Student: The target is a Pseudomonas resolvase/invertase-type recombinase catalytic domain-containing protein: MATYAYSLIGKNPDNNYCQVCDIGKPDQAFVEKGSYGSVPVLKRPKFLEALKVLRKGDTFTISSLSVLSIDPEPRPGEMLATLRTLQATGAYVVFVQEGWALSSSLGKQFLLTLRALAQLENTVRRIRL

The starting antibody Fv, numbered sequentially along each chain, is: VH: QVQLQESGPGLVKPSETLSLTCTVSGFDIDDAFWHWVRQAPGKGLEWLGVILANGQTNYNTPFTSRLTISVDTSKNQFSLKLSSVTAADTAVYYCARYFFTTFDHWGQGTLVTVSS VL: EIVLTQSPDFQSVTPKEKVTITCRASQSVSSYLHWYQQKPDQSPKLLIKHASESASGIPSRFSGSGSGTDFTLTINSLEAEDAATYYCQQSYFSRLTFGQGTKLEIK

This is the structural model for those sequences.
């Protein structure tokens, strides 16, 4: 059982710390360059490296839900796909700044909300096309 | 409604182990991070450490050799043990829920006095 | 370690006046700076989260501002019930820290 961390170095803050904050001391940290914030999470090189090492029963700490969004516009469908991929690893996925785990009842409710938003997003696009 | 309640002996002899339990009601212990914070009489707040539902911990540096935090998810409880106590460990001990980067719920606190 | 330094340590104030308390962080904590109120013999109570967002049920006379290293808690018309000790706390780094506290008393 190992502990891994994932974060994205953003354009703020003054001293390089915010996106690498973690609970405890991970066995390995995966830190993405801020320029990858506009890249789909499932195509980010450090995120893919993390997926290769995650095993059932490992802990995967993510600094914030915000690092799993895509600049400039968050996409509910893409975030849902990312979170479902993380669920499939069997790892204990934790959002440090939000203070809860993906497997929690709040995490389950969040996934249901993302599904509804993704369906709405698809419906709106169909009407406008 | 979330409620936290500390319990344990209020008097501990020097060199012994201080032991407290926090019972959580109205919320699943799996759904947040759980902390211990203490406050010596007339002093400020001091963060001790955190535990996640899977047993992962992070302790404040001065306490890494003496502090153990544990969780029992079946009882919806988490606990603190502080070994080799001295009079300097006399304080009110709080358990608290960490949620969206803040301590939004606190126990009522329990005074633990370290005295012969 | 991130040190939070509050100013002043103690202040005796007249009701209905404006009170300003500051918190300075030794390194940037972005907006992850929070304020708590602790009345005598009570647990701390969250007042302001993320520098400027009021917690649920907090009177509008309490406001917060700042980002980075310099933060301010303001009480715009002090009431007698506001006599308490106020703490800032940062959650930007995993080792959480509190300011030393500011005690307010009513004249």
């Amino acid at each position: 059982m190992a502990t891994y961390a994932y974060s994205l170095i953003g354009k703020n803050p003054d001293n390089n710390y915010c996106q690498v904050c973690d609970i405890g001391k991970p066995d390995q940290a995966f830190v993405e360059k801020g320029s990858y914030g506009s890249v789909p999470v499932l195509k980010r090189p450090k995120f893919l490296e993390a997926l290769k090492v995650l095993r059932k029963g490992d802990t995967f700490t993510i600094s914030s839900l915000s690092v799993l969004s895509i600049d400039p516009e968050p996409r509910p469908g893409e975030m849902l796909a990312t979170l479902r991929t993380l669920q499939a690893t069997g790892a204990y996925v934790v959002f440090v700044q939000e203070g809860w785990a993906l497997s929690s009842s709040l995490g389950k409710q969040f996934l249901l909300t993302l599904r509804a938003l993704a369906q709405l997003e698809n419906t709106v696009r169909r009407i406008r096309l | 409604q979330v409620q936290l309640q500390e319990s344990g002996p209020g008097l501990v002899k020097p060199s012994e182990t201080l032991s407290l339990t926090c019972t959580v009601s109205g919320f699943d212990i799996d759904d947040a991070f759980w902390h211990w914070v203490r406050q010596a009489p007339g002093k400020g707040l001091e963060w001790l450490g955190v535990i996640l539902a899977n047993g992962q911990t992070n302790y404040n540096t001065p306490f890494t050799s003496r502090l153990t935090i544990s969780v029992d998810t079946s009882k919806n409880q988490f606990s603190l043990k502080l070994s080799s106590v001295t009079a300097a460990d006399t304080a009110v001990y709080y358990c608290a829920r960490y949620f969206f980067t803040t301590f939004d719920h606190w126990g009522q606190g329990t005074l633990v006095t370290v005295s012969s | 370690e991130i040190v939070l330094t509050q100013s002043p340590d103690f202040q005796s104030v007249t009701p209905k006046e404006k009170v300003t308390i500051t918190c300075r962080a030794s390194q940037s904590v972005s907006s992850y700076l929070h304020w708590y109120q602790q009345k005598p013999d009570q647990s701390p109570k969250l007042l302001i989260k993320h520098a400027s967002e009021s917690a649920s049920g907090i009177p509008s006379r309490f406001s917060g501002s700042g980002s980075g290293t310099d933060f301010t808690l303001t009480i715009n018309s002090l009431e007698a019930e506001d006599a308490a000790t106020y703490y800032c706390q940062q959650s930007y780094f995993s080792r959480l820290t509190f300011g030393q506290g500011t005690k307010l008393e009513i004249k």

Tutor: All structures and effects here are computed predictions, judged at the binding interface, and none is measured.

Student: What happens in the first trial, with light p.Tyr32Phe and p.Tyr92Leu?

Tutor: The pair is predicted to be tolerated but brings no gain, so the starting design stays the parent, the best so far. Light Phe32 still rests against target Gln97 but lacks the hydroxyl to hydrogen-bond with it. Light Leu92 keeps target Tyr17 while losing Pro13 and Cys18. Those lost contacts appear dispensable here.

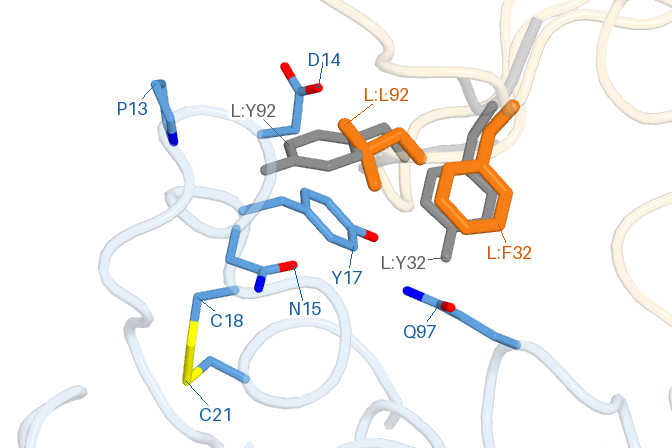
Light p.Tyr92Leu and p.Tyr32Phe, with old side chains gray and new ones orange, near target Pro13, Tyr17, Cys18 and Gln97 in blue. The close-ups each come from a single predicted structure, whose polar contacts are dashed; the discussion ignores those that don't recur across predictions.

Student: What about heavy p.Ala53Tyr and p.Phe100Leu with light p.Ser94Asp?

Tutor: Predicted affinity falls sharply, and the parent stays. In it, heavy Phe100 lies against target Glu98 and their backbones hydrogen-bond, while heavy Ala53 and light Ser94 graze target Tyr92 and Asp22, respectively. The variant cannot be placed reliably, so repulsion between light Asp94 and target Asp22 is only a guess.

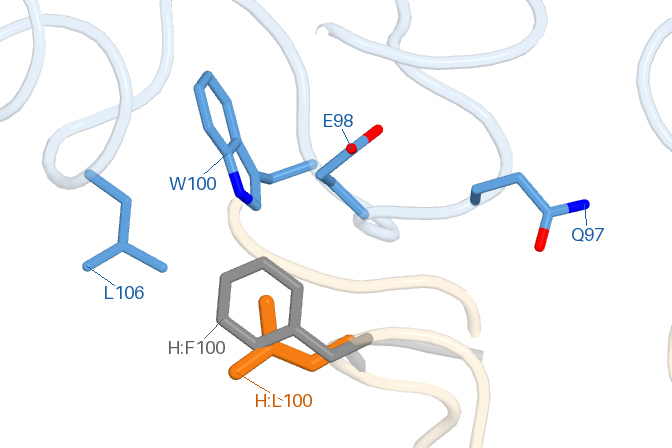
Heavy p.Phe100Leu beside target Gln97, Glu98, Trp100 and Leu106.

Student: And heavy p.Phe33Leu with heavy p.Phe100Asn?

Tutor: Predicted affinity rises, making this the parent. Heavy Leu33 gives up the ring's contacts with target Val94 and Val96 but stays against Gly99 and gains a backbone hydrogen bond to it. Heavy Asn100 keeps the backbone bond to target Glu98 without the packing. The smaller leucine may let the main chains approach, though neither swap is tested alone.

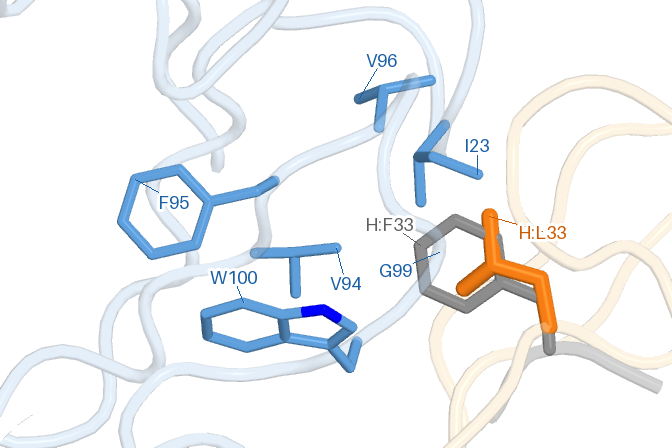
Heavy p.Phe33Leu near target Val94, Val96 and Gly99.

Student: How do light p.Tyr32Val and p.Ser94Thr fare?

Tutor: Predicted affinity holds level, and neither is kept. Light Val32 loses the tyrosine's contacts with target Tyr17 and Gln97. Light Thr94 trades serine's hydrogen bond and packing with target Cys21 for contact with Asp22. This part of the interface seems adaptable.

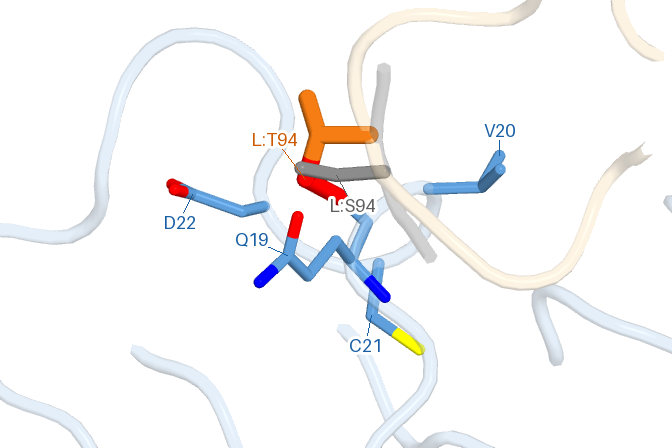
Light p.Ser94Thr beside target Cys21 and Asp22.

Student: What follows from heavy p.Leu33Gly with light p.Ser94Trp?

Tutor: They are predicted to be severely damaging and are dropped. The parent's heavy Leu33 and light Ser94 hydrogen-bond to the backbone of target Gly99 and Cys21, respectively, but the variant has no trustworthy bound arrangement. Glycine might loosen its loop, or tryptophan might be too bulky.

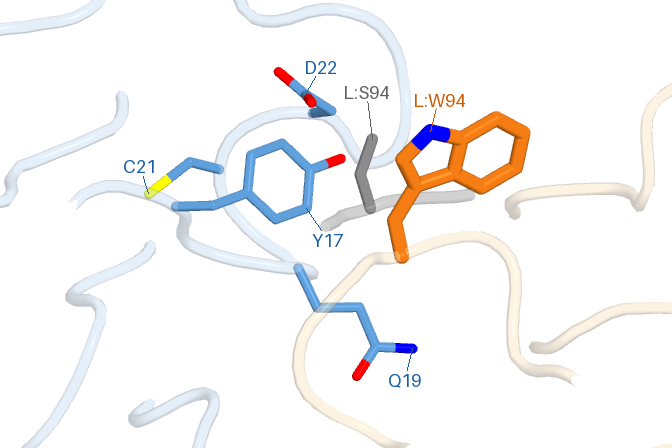
Light p.Ser94Trp near target Tyr17, Gln19, Cys21 and Asp22.

Student: And heavy p.Thr101Asn with light p.Ser31His?

Tutor: This trial is predicted to be neutral, leaving the parent in place. Heavy Asn101 preserves threonine's packing and backbone bond with target Gln97, and its amide adds another hydrogen bond without evident benefit. Light position 31 makes no lasting contact either way.

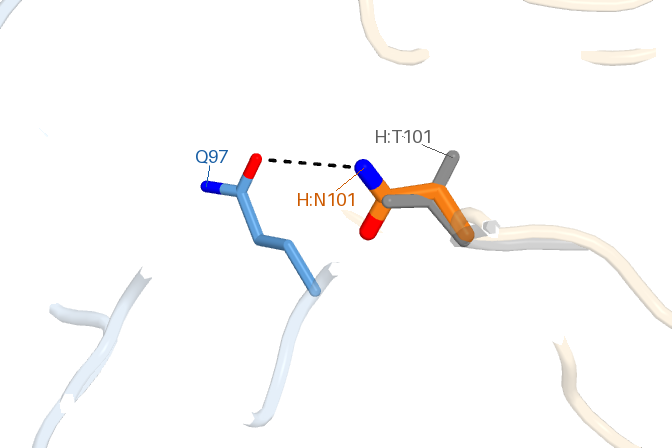
Heavy p.Thr101Asn beside target Gln97.

Student: What do heavy p.Phe99Glu and p.Thr101Tyr do?

Tutor: Predicted affinity falls steeply, so both are discarded. In the parent, heavy Phe99 sits against target Trp100 and Leu106, and heavy Thr101 holds target Gln97. A charge probably suits that greasy patch poorly, and tyrosine may crowd its site, but there is no dependable model of the complex to check.

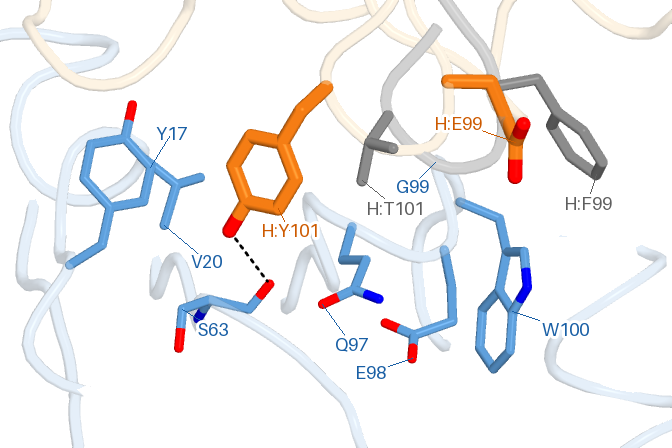
Heavy p.Thr101Tyr and p.Phe99Glu near target Gln97, Glu98 and Trp100.

Student: What about heavy p.Leu33Gln with light p.Ser94Leu?

Tutor: The combination is predicted to be very damaging and is set aside. Heavy Gln33 loses the backbone bond to target Gly99 and only brushes Ile23, Val94 and Val96, a nonpolar surface that may disfavor an amide. Light Leu94 exchanges target Cys21 for Ile23. Heavy Asp30 and Ala32 gain contacts, but heavy Leu52 leaves target Val94 and heavy Asn100 loses its bond to target Glu98.

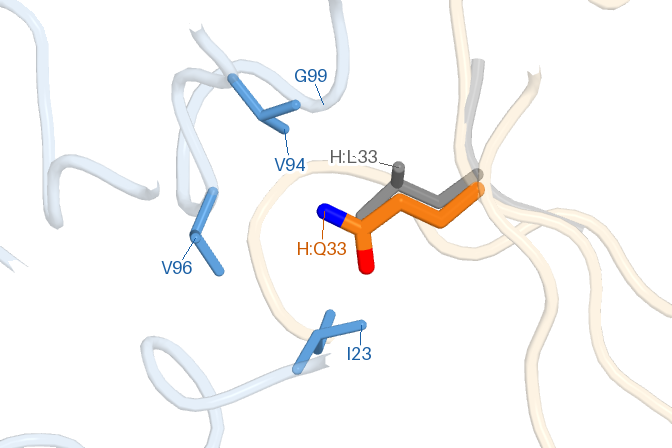
Heavy p.Leu33Gln near target Ile23, Val94, Val96 and Gly99.

Student: And heavy p.Gln56Pro, p.Asn100Phe and p.Thr102Val?

Tutor: Together they are predicted to be advantageous and give the new parent. Heavy Pro56 stays against target Thr59 but loses glutamine's hydrogen bond to Thr3. The restored heavy Phe100 adds packing to its backbone bond with target Glu98, while heavy position 102 remains out of steady contact. Light Ser94 also gains a bond to target Asp22. Ring packing or a stiffer loop could contribute.

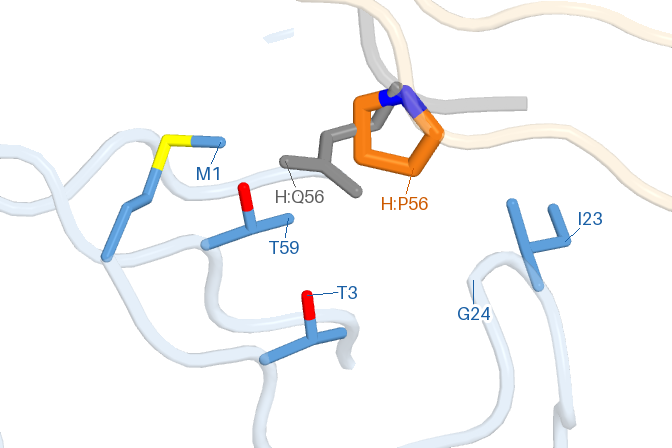
Heavy p.Gln56Pro beside target Thr3 and Thr59.

Student: How do light p.Ser28Tyr and p.Phe93Arg compare with that?

Tutor: They are predicted to be tolerated, without displacing the parent. Light Tyr28 reaches target Pro13, which serine does not, while light Arg93 only skims target Tyr17 and Gln19 instead of resting on Tyr17. Losses elsewhere, including heavy Leu33's bond to target Gly99, may offset the new contact.

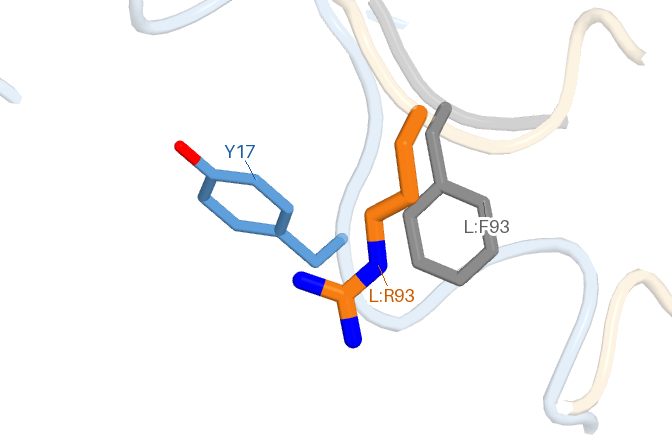
Light p.Phe93Arg beside target Tyr17.

Student: What happens with heavy p.Pro56His and p.Thr101Gly?

Tutor: Predicted affinity falls, and the parent stands. Heavy His56 hydrogen-bonds to target Thr3 instead of leaning on Thr59. Heavy Gly101 keeps the backbone bond to target Gln97 but has no side chain to pack. Heavy Thr57, heavy Phe99 and light Ser94 also lose contacts with target Gly24, Trp100 and Asp22, respectively, suggesting a wider loosening.

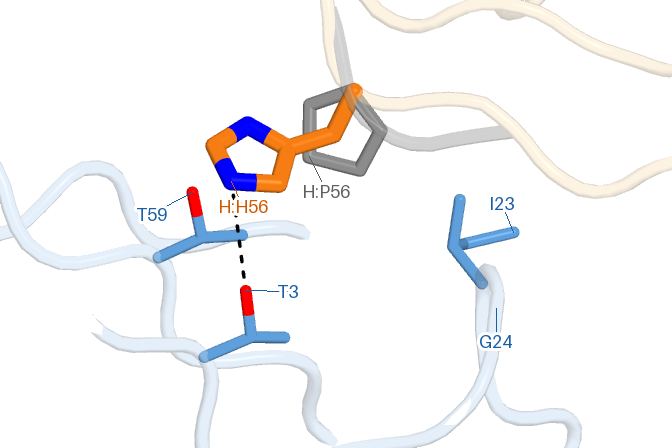
Heavy p.Pro56His near target Thr3, Gly24 and Thr59.

Student: And heavy p.Asp31His with light p.Ser28Lys?

Tutor: Predicted affinity is essentially unchanged, so neither carries forward. Heavy His31 loses aspartate's hydrogen bond to target Ser104 but still touches it and bonds to Ser105, so a negative charge seems unnecessary. Light position 28 still has no stable contact.

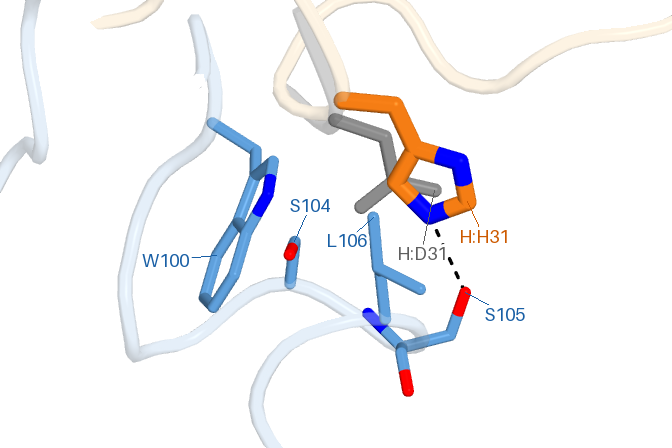
Heavy p.Asp31His beside target Ser104 and Ser105.

Student: What about heavy p.Leu33His and p.Phe99Tyr?

Tutor: These are predicted to be highly damaging, and the parent remains. Heavy Leu33 normally meets target Val96 and Gly99, and heavy Phe99 meets target Trp100 and Leu106. Both swaps bring polar groups to largely nonpolar sites, a plausible cost, though the variant's placement is too uncertain to tell.

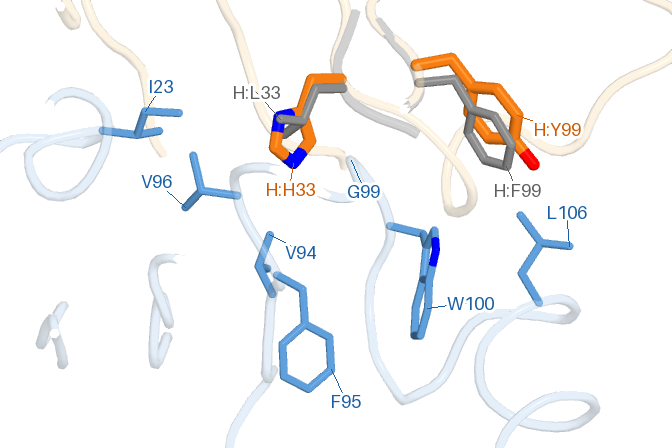
Heavy p.Leu33His and p.Phe99Tyr near target Val96, Gly99, Trp100 and Leu106.

Student: How does heavy p.Phe100Asn fare with light p.Tyr92Arg?

Tutor: Predicted affinity falls, so the pair is dropped. Heavy Asn100 retains only the backbone bond to target Glu98, and light Arg92 leaves target Tyr17 and scarcely reaches Gln19. New contacts from heavy Asp30 and light Phe93 apparently do not compensate. Since heavy Asn100 also appears in an earlier improvement, it cannot simply take the blame.

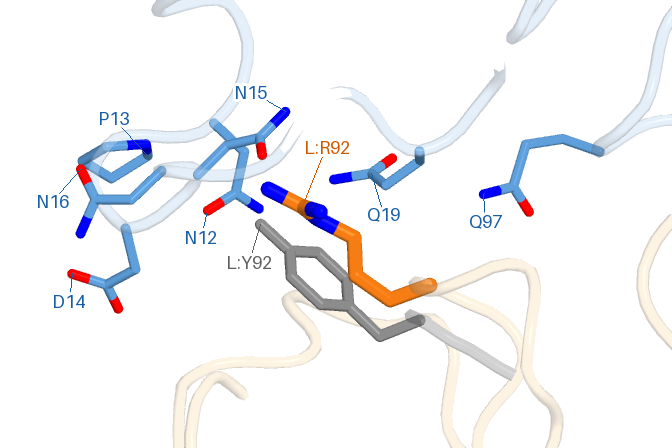
Light p.Tyr92Arg near target Pro13, Asp14 and Gln19.

Student: And heavy p.Ala32Trp and p.Thr57Ile with light p.Gln27Val?

Tutor: A large fall in predicted affinity rules them out. Heavy Trp32 reaches target Trp100 and Leu106 but forfeits alanine's backbone bond to Gly99, and neighboring heavy Asp31 loses its bonds to target Ser104 and Ser105. Heavy Ile57 keeps the backbone bond to target Gly24, and light position 27 stays out of contact. The bulky ring may be displacing its loop.

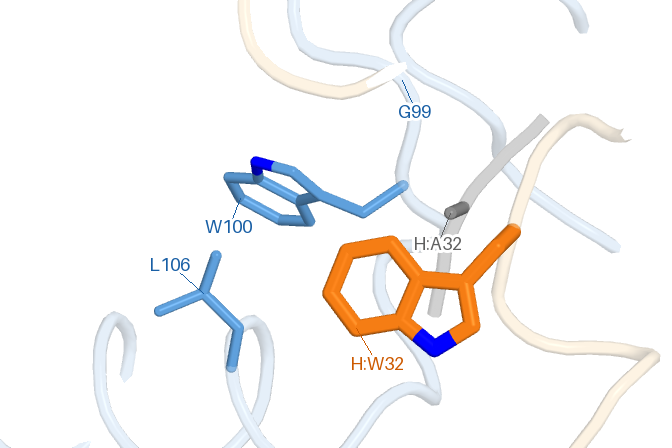
Heavy p.Ala32Trp beside target Gly99, Trp100 and Leu106.

Student: What do heavy p.Ala32Gly and p.Phe103Leu do?

Tutor: Predicted affinity rises greatly, and this becomes the parent. Heavy Gly32 keeps the backbone bond to target Gly99, and heavy position 103 has no steady contact before or after, so their own contacts do not explain it. Nearby, heavy Asp30 gains packing and a hydrogen bond with target Tyr92, plus a backbone bond with target Ala101, while heavy Asp31 releases target Ser105. Either swap might help the loop resettle.

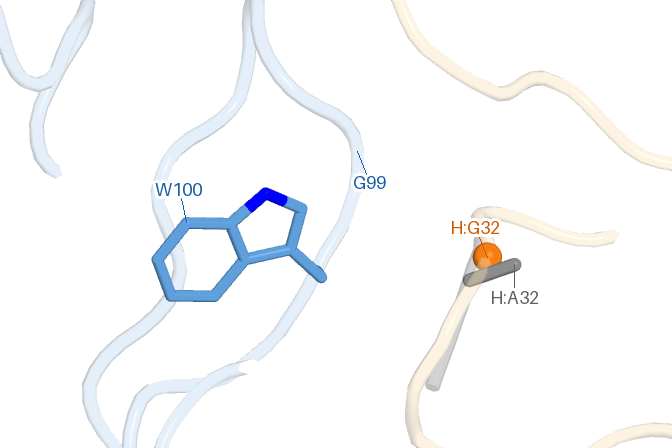
Heavy p.Ala32Gly beside target Gly99 and Trp100.

Student: And heavy p.Ala53Phe with heavy p.Thr57Asn?

Tutor: They are predicted to be tolerated, with no change of parent. Heavy Phe53 lies against target Tyr92 and Ala101, where alanine only grazes the tyrosine, but heavy Asp30 loses its hold on that same residue, perhaps an even trade. Heavy Asn57 preserves the backbone bond to target Gly24, and heavy Asp31 regains a bond to target Ser105.

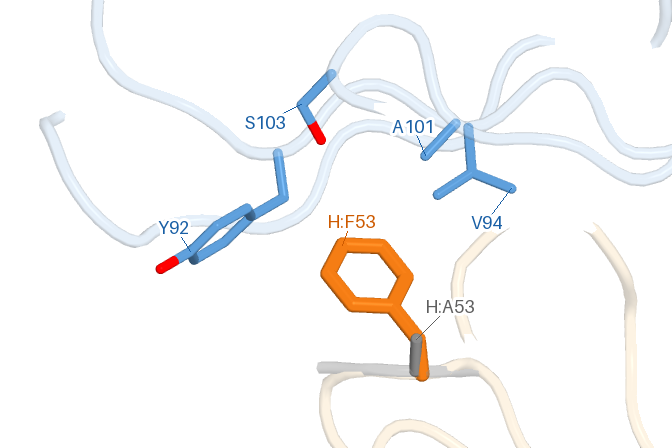
Heavy p.Ala53Phe near target Tyr92 and Ala101.

Student: Which design is best overall?

Tutor: The one carrying heavy p.Ala32Gly, p.Phe33Leu, p.Gln56Pro, p.Thr102Val and p.Phe103Leu, with predicted affinity far above the start: VH: QVQLQESGPGLVKPSETLSLTCTVSGFDIDDGLWHWVRQAPGKGLEWLGVILANGPTNYNTPFTSRLTISVDTSKNQFSLKLSSVTAADTAVYYCARYFFTVLDHWGQGTLVTVSS VL: EIVLTQSPDFQSVTPKEKVTITCRASQSVSSYLHWYQQKPDQSPKLLIKHASESASGIPSRFSGSGSGTDFTLTINSLEAEDAATYYCQQSYFSRLTFGQGTKLEIK

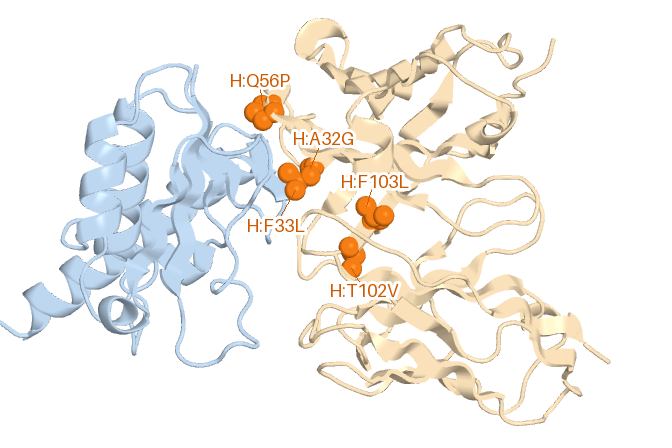
The final complex, with the target pale blue, the binder pale orange and side chains that differ from the start as orange spheres.

Student: What does this target want from a binder?

Tutor: The predictions favor backbone hydrogen bonds from heavy positions 32, 100 and 101 to target Gly99, Glu98 and Gln97, and from heavy 57 to target Gly24. On the heavy chain, they favor a tiny residue at 32, leucine at 33, phenylalanine at 99 and probably 100, and threonine or asparagine at 101. Nonpolar heavy Val50 and Leu52 cover target Ile23, heavy Pro56 meets target Thr59, and heavy Asp28, Asp30 and Asp31 hydrogen-bond to target Ser105, Tyr92 and Ser104. The light chain is more forgiving, though its position 94 fares best as serine or threonine.

Because the swaps come in groups, the warnings are inferences: avoid bulk at heavy 32, glycine or polar residues at heavy 33, added polarity at heavy 99, glycine or tyrosine at heavy 101, and large or acidic residues at light 94.